# Substitutions in a helical minibinder against an ImmA/IrrE metallo-endopeptidase

## The starting design

The starting design is a 64-residue minibinder that rests two helices against its target, an ImmA/IrrE family metallo-endopeptidase from Bacillota (possibly a single domain of it).

Target: MTWIKEIVEGLIEVYKTRNVYEIIEILDIKLIRKEMRPGIKGRFLRDLFYNEYIYISNELSDEEEKVVIAHELGHAILHTNLNSSYYTENHLLNKDKIEYQANKFAAELLISNNIDFSTYDSMTIKEMSCILGVSERLIELKFK

Starting binder: MTEKEALREIKKILAALEKVLPEPIVALAKVLAFRKFLEARKKGKDPEEAYEEVKEEFEELRSR

Predicted starting complex, target first:
């Protein structure tokens, strides 16, 4: 689905940033770091008063934290009627439509198109993962 | 009107749009609405003035 890519490209163009921490500030979304139950890495919440929250686990690496935030941003932007969603272990493999869309949003936001396209054509997904410092699944979501 | 109140009102307008517009259009409207609010605030407009600019631009979308 190319419309998610187009939304992300538009967001980057108008906000002049890919930085998830800057984007959540622009959108007035509160980031809350806390200890989460085993198996839960994050949560998106939109309450009855239109307040929006992203909760993230204290135990995430810097890379994984950005993935969770980018995924929950996908819900904030793409899914106006979603009130709550949890990000769990192996969540990038989730095939539910709404979750897949948030994963695609995260992949488009976090992986830059600035790298030489011919380089990508000559590399395996495993090689790209090592060079870019992101999971293989995120690369599959971006380029699939 | 405080900045928090203005941002909440913008979110209300956007929530109403989902009832009458396709998902891609609502997503685009969100990105543009917060951009417009931010730009108005950067030009020195108070939160109520900034909110009114967003409201005026996006209110007609509800009638489509």
């Amino acid at each position: 689905m190319t419309w998610i890519k187009e939304i992300v490209e538009g967001l980057i163009e108008v906000y002049k940033t890919r930085n998830v921490y800057e984007i959540i500030e622009i959108l007035d979304i509160k980031l809350i770091r806390k200890e989460m139950r085993p198996g839960i890495k994050g949560r998106f919440l939109r309450d009855l008063f239109y307040n929006e929250y992203i909760y993230i686990s204290n135990e995430l690496s810097d890379e994984e934290e950005k993935v969770v935030i980018a995924h929950e941003l996908g819900h904030a932007i793409l899914h106006t009627n979603l009130n709550s969603s949890y990000y769990t272990e192996n969540h990038l493999l989730n095939k539910d439509k709404i979750e897949y869309q948030a994963n695609k949003f995260a992949a488009e936001l976090l992986i830059s198109n600035n790298i030489d396209f011919s380089t990508y054509d000559s590399m395996t997904i495993k090689e790209m993962s090592c060079i870019l410092g992101v999971s293989e699944r995120l690369i599959e979501l971006k380029f699939k | 009107m405080t900045e928090k109140e203005a941002l909440r009102e913008i979110k209300k307008i956007l929530a109403a749009l989902e009832k009458v517009l396709p998902e891609p259009i609502v997503a685009l409207a969100k990105v543009l609405a917060f951009r417009k609010f931010l730009e108005a605030r950067k030009k020195g407009k108070d939160p109520e003035e900034a909110y009114e600019e967003v409201k005026e631009e996006f209110e007609e979308l509800r009638s489509r």

The binder's first helix runs past the target's D28, Y50, E52 and T80, making many polar contacts. Its second covers a largely hydrophobic surface formed by the target's W3, I7, L11, V14, Y15, I26, L27 and I77.

All structures and changes in binding here come from computation, not experiment. Each trial makes substitutions in the template, the best design so far, and is compared with it.

## Trial 1: F34->L and R35->W

The binder's F34 packs against target I26 and L27, while its R35 lies on target V14 and Y15 and hydrogen-bonds to the V14 backbone. With both substituted, predicted affinity is much lower. L34 only grazes target Y15 and L27, and W35 touches V14 without the hydrogen bond. The smaller leucine probably covers the hydrophobic patch less well, though either substitution could be responsible.

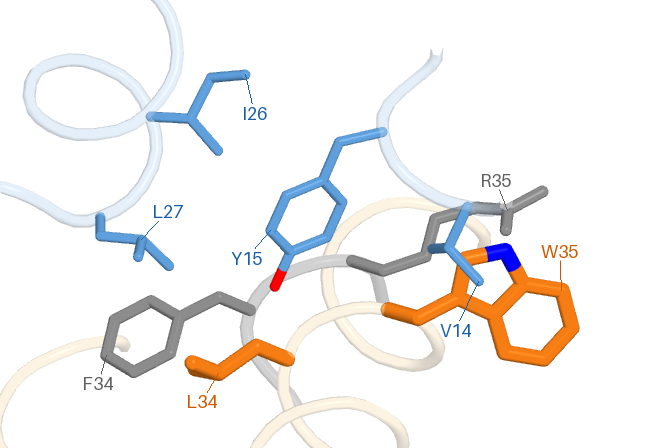
R35->W and F34->L near target V14, Y15, I26 and L27, with old side chains gray, new ones orange and target residues blue. The close-ups each come from a single predicted structure, whose polar contacts are dashed; the description keeps to bonds found in a majority of the models.

## Trial 2: L7->D and K11->N

Binder L7 rests on target D28. Binder K11 forms salt bridges with target D28 and E52, hydrogen-bonds to the D28 backbone and packs on Y50. The variant is a far poorer predicted binder and sits differently, with D7 against target L82 and N11 making no lasting contact. Exchanging a positive charge for a negative one beside an acidic patch plausibly disfavors the original pose.

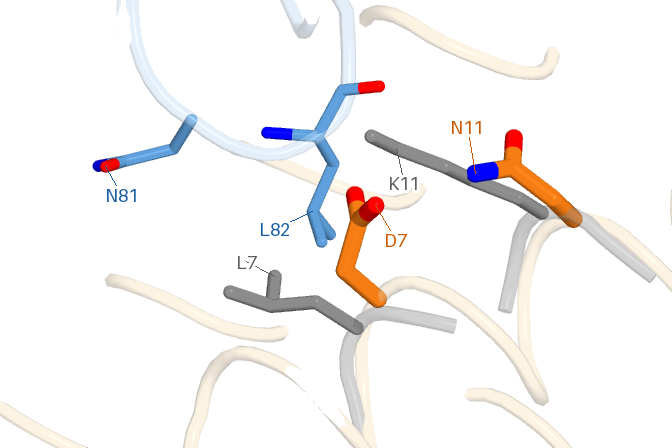
K11->N and L7->D with target N81 and L82, the old binder overlaid on the new pose.

## Trial 3: A15->K and L28->H

Binder A15 sits against target Y50, and binder L28 just brushes target I7. Predicted binding is weaker, and the pose changes. K15 still meets Y50, but H28 has no steady partner. Lysine may be too long for alanine's place, or histidine too polar for the edge of the hydrophobic surface.

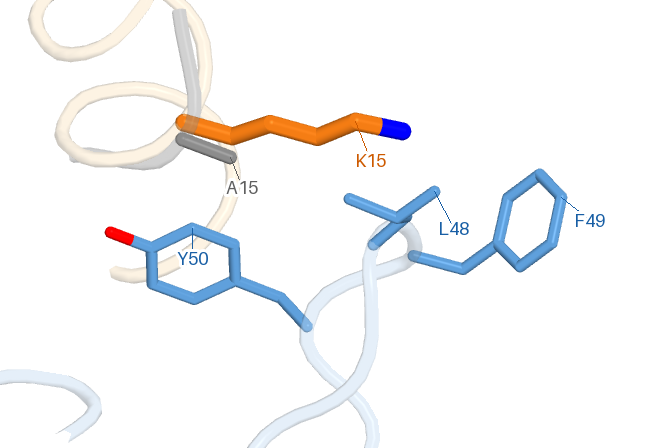
A15->K beside target L48, F49 and Y50, the old binder overlaid on the new pose.

## Trial 4: K11->S and E18->N

Binder K11 bridges target D28 and E52, and binder E18 lies against target T80. Predicted affinity is far lower, and no reliable pose emerges. Serine has neither lysine's reach nor its charge, so the loss of the salt bridges is a likely cause.

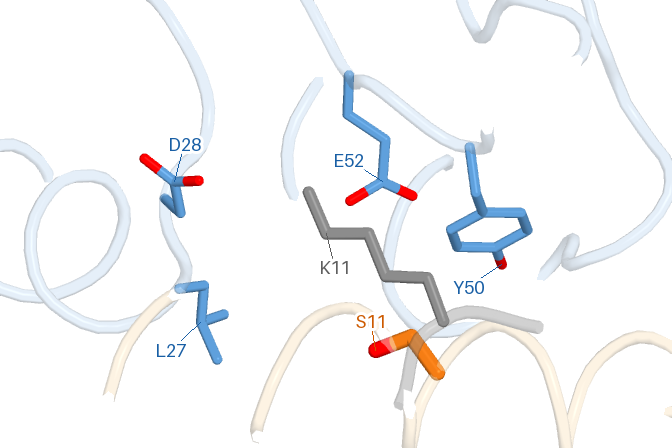
K11->S with target L27, D28, Y50 and E52.

## Trial 5: A27->Q, F34->I and L38->I

All three binder residues touch hydrophobic side chains: A27 meets target I7 and I77, F34 meets I26 and L27, and L38 meets I26. This is a much poorer predicted binder, with no dependable placement on the target. Glutamine may not fit where a methyl group sat, and two β-branched isoleucines could also strain the helix.

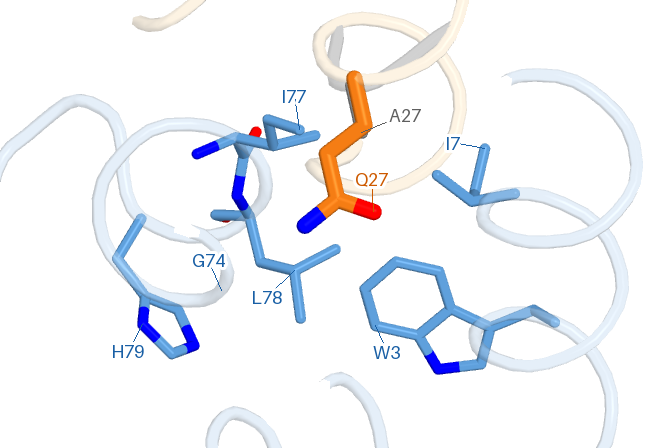
A27->Q among target W3, I7, I77 and L78, the variant overlaid on the earlier pose.

## Trial 6: K4->F and A27->I

Binder K4 makes a salt bridge with target D28, and binder A27 nestles against target I7 and I77. Predicted binding is much weaker, and the pose is again uncertain. A polar and a nonpolar replacement for A27 have now both fared badly, which suggests limited room, although the loss of K4's charge may contribute here.

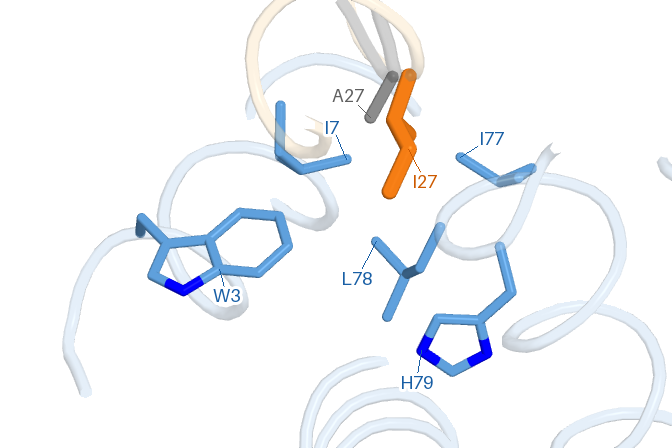
A27->I among target W3, I7, I77 and L78, the variant overlaid on the earlier pose.

## Trial 7: K4->H and V31->I

Binder K4 pairs with target D28. Binder V31 packs on target L11, V14 and Y15, and its backbone hydrogen-bonds to Y15. Predicted affinity is higher, and this design becomes the template. H4 hydrogen-bonds to target D28 and N51, while I31 keeps valine's contacts. Isoleucine's extra carbon may fill the hydrophobic site more fully, but the gain belongs to the pair.

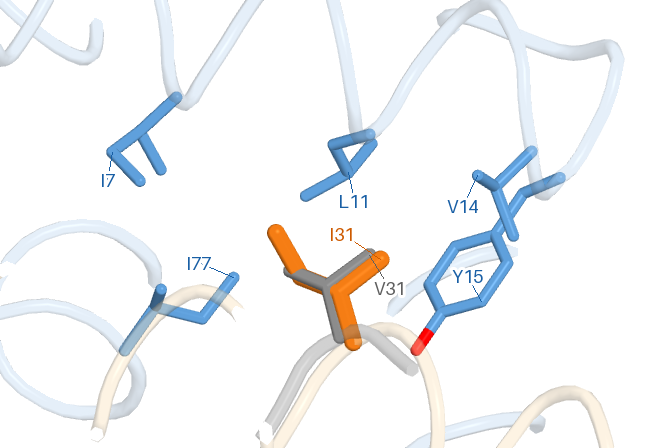
V31->I against target I7, L11, V14, Y15 and I77.

## Trial 8: H4->K and F34->M

Binder H4 hydrogen-bonds to target D28 and N51, and binder F34 covers target I26 and L27. The result is a poorer predicted binder with a shifted pose. K4 now pairs with target E25, M34 barely reaches target I7 and I77, and binder K11 loses its salt bridge to D28. Flexible methionine may hold the helix in place less firmly than a flat ring does.

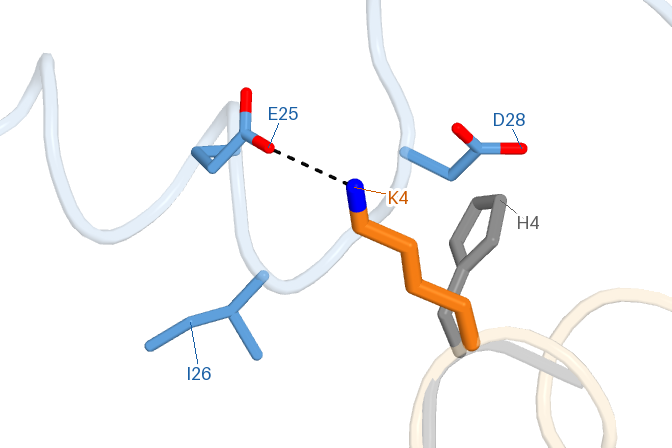
H4->K near target E25, I26 and D28, the old binder overlaid on the new pose.

## Trial 9: L28->H, K30->G and F34->W

Binder L28 grazes target I7, and binder F34 lies on target I26 and L27. Binder K30 packs on target I77 and hydrogen-bonds to T80 and the A76 backbone, despite the like charge of target R46 nearby. Predicted binding is weaker, in a different pose. W34 packs on target L11, L27 and I77 and hydrogen-bonds to the I77 backbone, but G30 hardly touches T80 and H28 has no stable contact. The larger ring apparently cannot offset these losses, and may itself displace the helix.

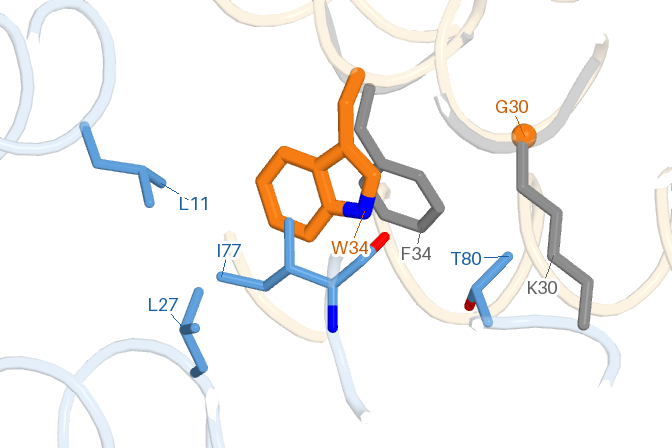
F34->W and K30->G with target L11, L27, I77 and T80, the old binder overlaid on the new pose.

## Trial 10: E23->D and I31->S

Binder E23 lightly touches target W3, L78 and H79, whereas binder I31 sits firmly on target L11, V14 and Y15. Predicted affinity is much lower, and no trustworthy pose is found. Small, polar serine would leave that hydrophobic site unfilled, making it the likelier culprit.

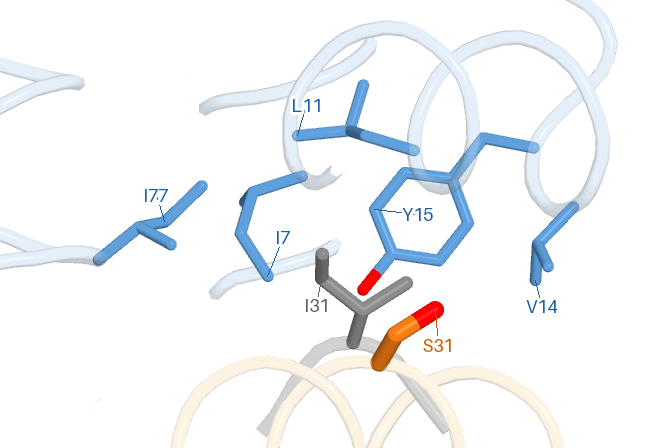
I31->S facing target I7, L11, V14, Y15 and I77, the variant overlaid on the earlier pose.

## Trial 11: K12->R and L38->R

Binder K12 packs on target Y50, and binder L38 now only skims target I26. The variant is a better predicted binder and takes over as the template. R12 stays on Y50, while R38 packs on I26 and hydrogen-bonds to the backbone of target E25 and I26. Arginine suits such a helix end, where backbone carbonyls are exposed. Binder A15 and E18 also gain hydrogen bonds to the target's T80–N81 loop, so the benefit may be spread out.

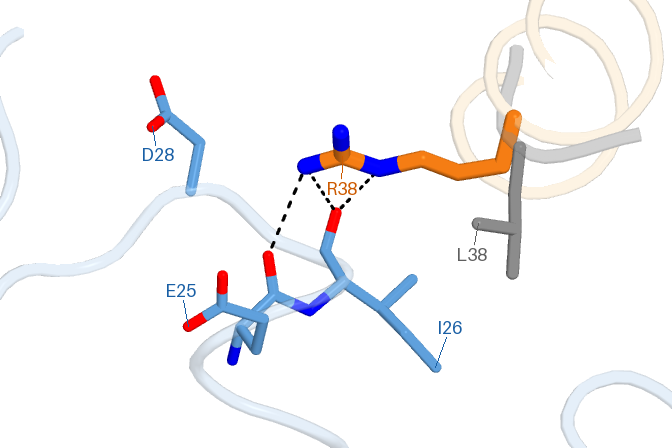
L38->R beside target E25, I26 and D28.

## Trial 12: L7->Y and A15->S

Binder L7 touches target D28, and binder A15 packs on target Y50 with a backbone hydrogen bond to N81. Predicted binding is weaker. Y7 packs on target L27 and D28 and hydrogen-bonds to the I26 backbone, but binder R38 loses its own bonds to that stretch. S15 keeps Y50 and loses N81. Tyrosine's hydroxyl may be competing with R38, so the new contact comes at a price.

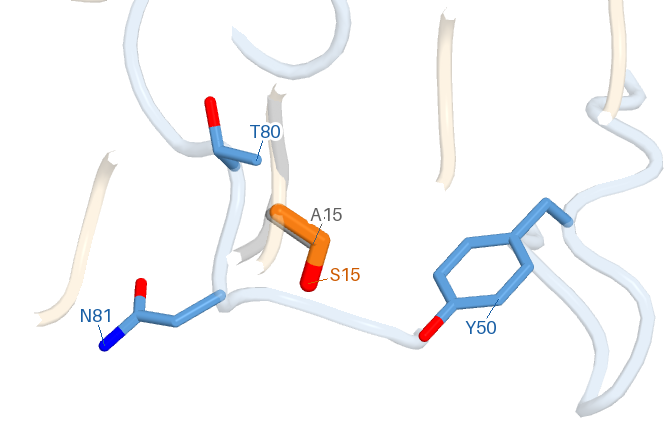
A15->S near target Y50, T80 and N81.

## Trial 13: E23->Q and F34->M

Binder E23 makes glancing contact with target W3 and Q101, and binder F34 packs on target I26 and L27. Predicted affinity is lower, and the binder adopts another pose. Q23 barely reaches target E6, and M34 has no consistent contact. As in trial 8, methionine coincides with movement, suggesting that phenylalanine helps to set the pose.

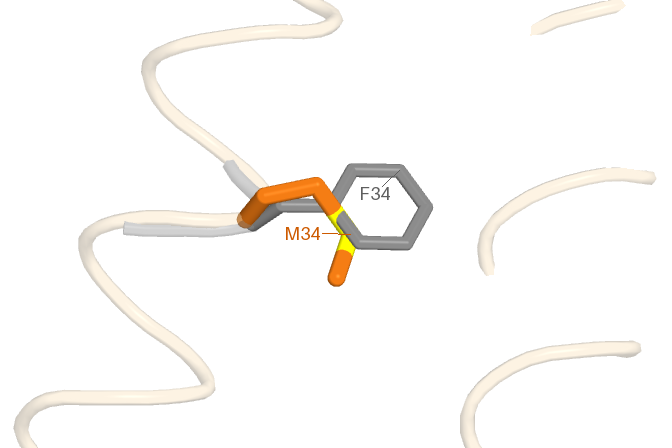
F34->M with the old binder overlaid on the new pose and no target residue near enough to draw.

## Trial 14: K11->G and I31->V

Binder K11 holds target D28 and E52 through salt bridges and hydrogen-bonds to the backbone of L27 and D28. Binder I31 packs on target L11, V14, Y15 and I77. This is a far poorer predicted binder, in a changed pose: G11 makes no steady contact and V31 moves to target I7 and I77. Since the starting design accommodates valine, losing K11 probably does most of the damage.

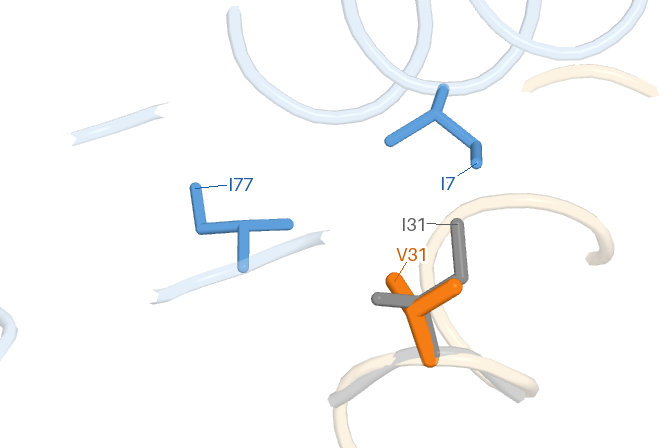
I31->V with target I7 and I77, the old binder overlaid on the new pose.

## Trial 15: E18->N and R38->F

Binder E18 packs on and hydrogen-bonds to target T80 and N81, while binder R38 bonds to the backbone of target E25 and I26. Predicted affinity is about the same, and the template is retained. N18 still touches T80 and bonds to N81, but F38 finds no lasting partner. The contacts do not explain why these losses cost so little. Tolerance of N18 here does point toward K11->S as the problem in trial 4.

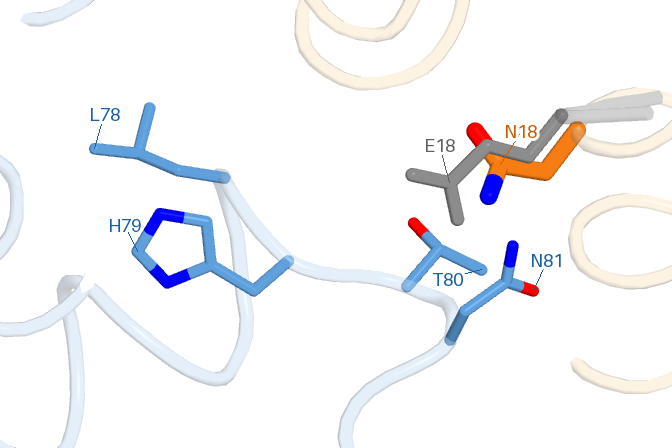
E18->N beside target L78, H79, T80 and N81.

## Trial 16: E18->G, E23->Q and R35->Q

Binder E18 hydrogen-bonds to target T80 and N81, binder E23 skims target W3 and Q101, and binder R35 touches target V14 and bonds to its backbone. Predicted binding is stronger, and all three substitutions enter the template. Q23 packs on W3 and hydrogen-bonds to Q101 and the backbone of target L78, and Q35 packs on V14 and Y15.

G18 barely contacts the target, but binder K19, V26 and A27 gain packing on target N81, T80 and L78, respectively. Removing a side chain may let the binder settle closer, while glutamine can donate hydrogen bonds that glutamate cannot. Q23 makes none of these contacts in trial 13, so its value seems to depend on context.

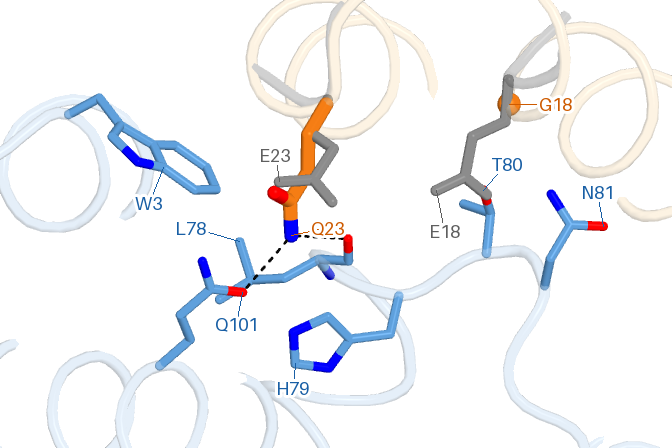
E18->G and E23->Q with target W3, L78, T80, N81 and Q101.

## Trial 17: H4->E, L7->F and L28->I

Binder H4 hydrogen-bonds to target N51, binder L7 rests on target D28, and binder L28 grazes target I7. Predicted binding is essentially unchanged, so the template stands. E4 lies near the like charge of D28, F7 stays on D28, I28 packs on I7, and binder R8 gains contact with target F49. Added packing may balance the repulsion, or these positions may simply be permissive.

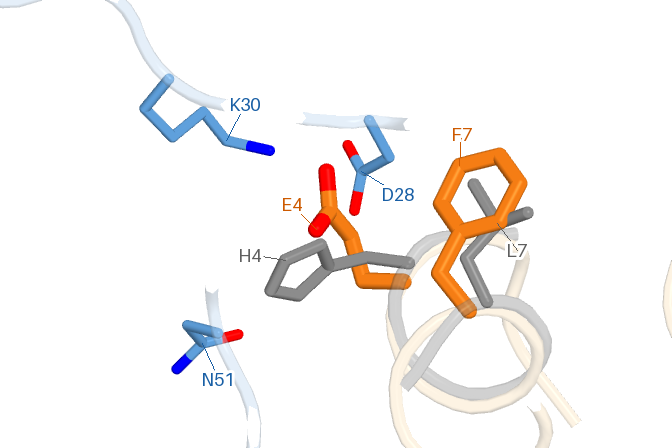
H4->E and L7->F near target D28, K30 and N51.

## The final design

The best design is that of trial 16, carrying K4->H, K12->R, E18->G, E23->Q, V31->I, R35->Q and L38->R. Its predicted affinity is far higher than the starting design's, and its interface is modelled with confidence.

Final binder: MTEHEALREIKRILAALGKVLPQPIVALAKILAFQKFREARKKGKDPEEAYEEVKEEFEELRSR

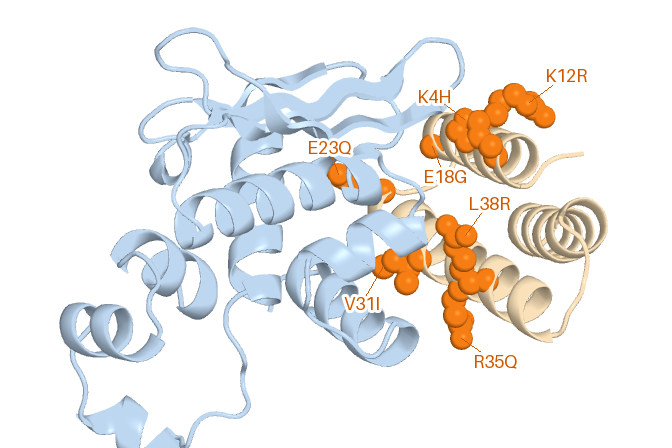
The final complex, with the target pale blue, the binder pale orange and side chains that differ from the start as orange spheres.

## What this target wants from a binder

Because the substitutions come in groups, each preference is an inference. The predictions favor a long, positive side chain at binder position 11, where lysine reaches target D28 and E52. On the second helix they favor a small alanine at 27 against target I7 and I77, isoleucine at 31 against L11, V14 and Y15, and phenylalanine at 34 against I26 and L27.

Around this core, the favored binder keeps alanine at 15 and arginine at 12 on target Y50, and lysine at 30 bonded to the target's A76 backbone. Glutamine at 23 and 35 is favored in combination with glycine at 18. Histidine at 4 and arginine at 38 add hydrogen bonds but appear replaceable.

The predictions argue against removing the binder's K11, enlarging A27, putting a small polar residue at 31, or exchanging F34 for even another hydrophobic side chain. They also discourage new contacts that displace existing ones, since every improvement here preserves the original pose.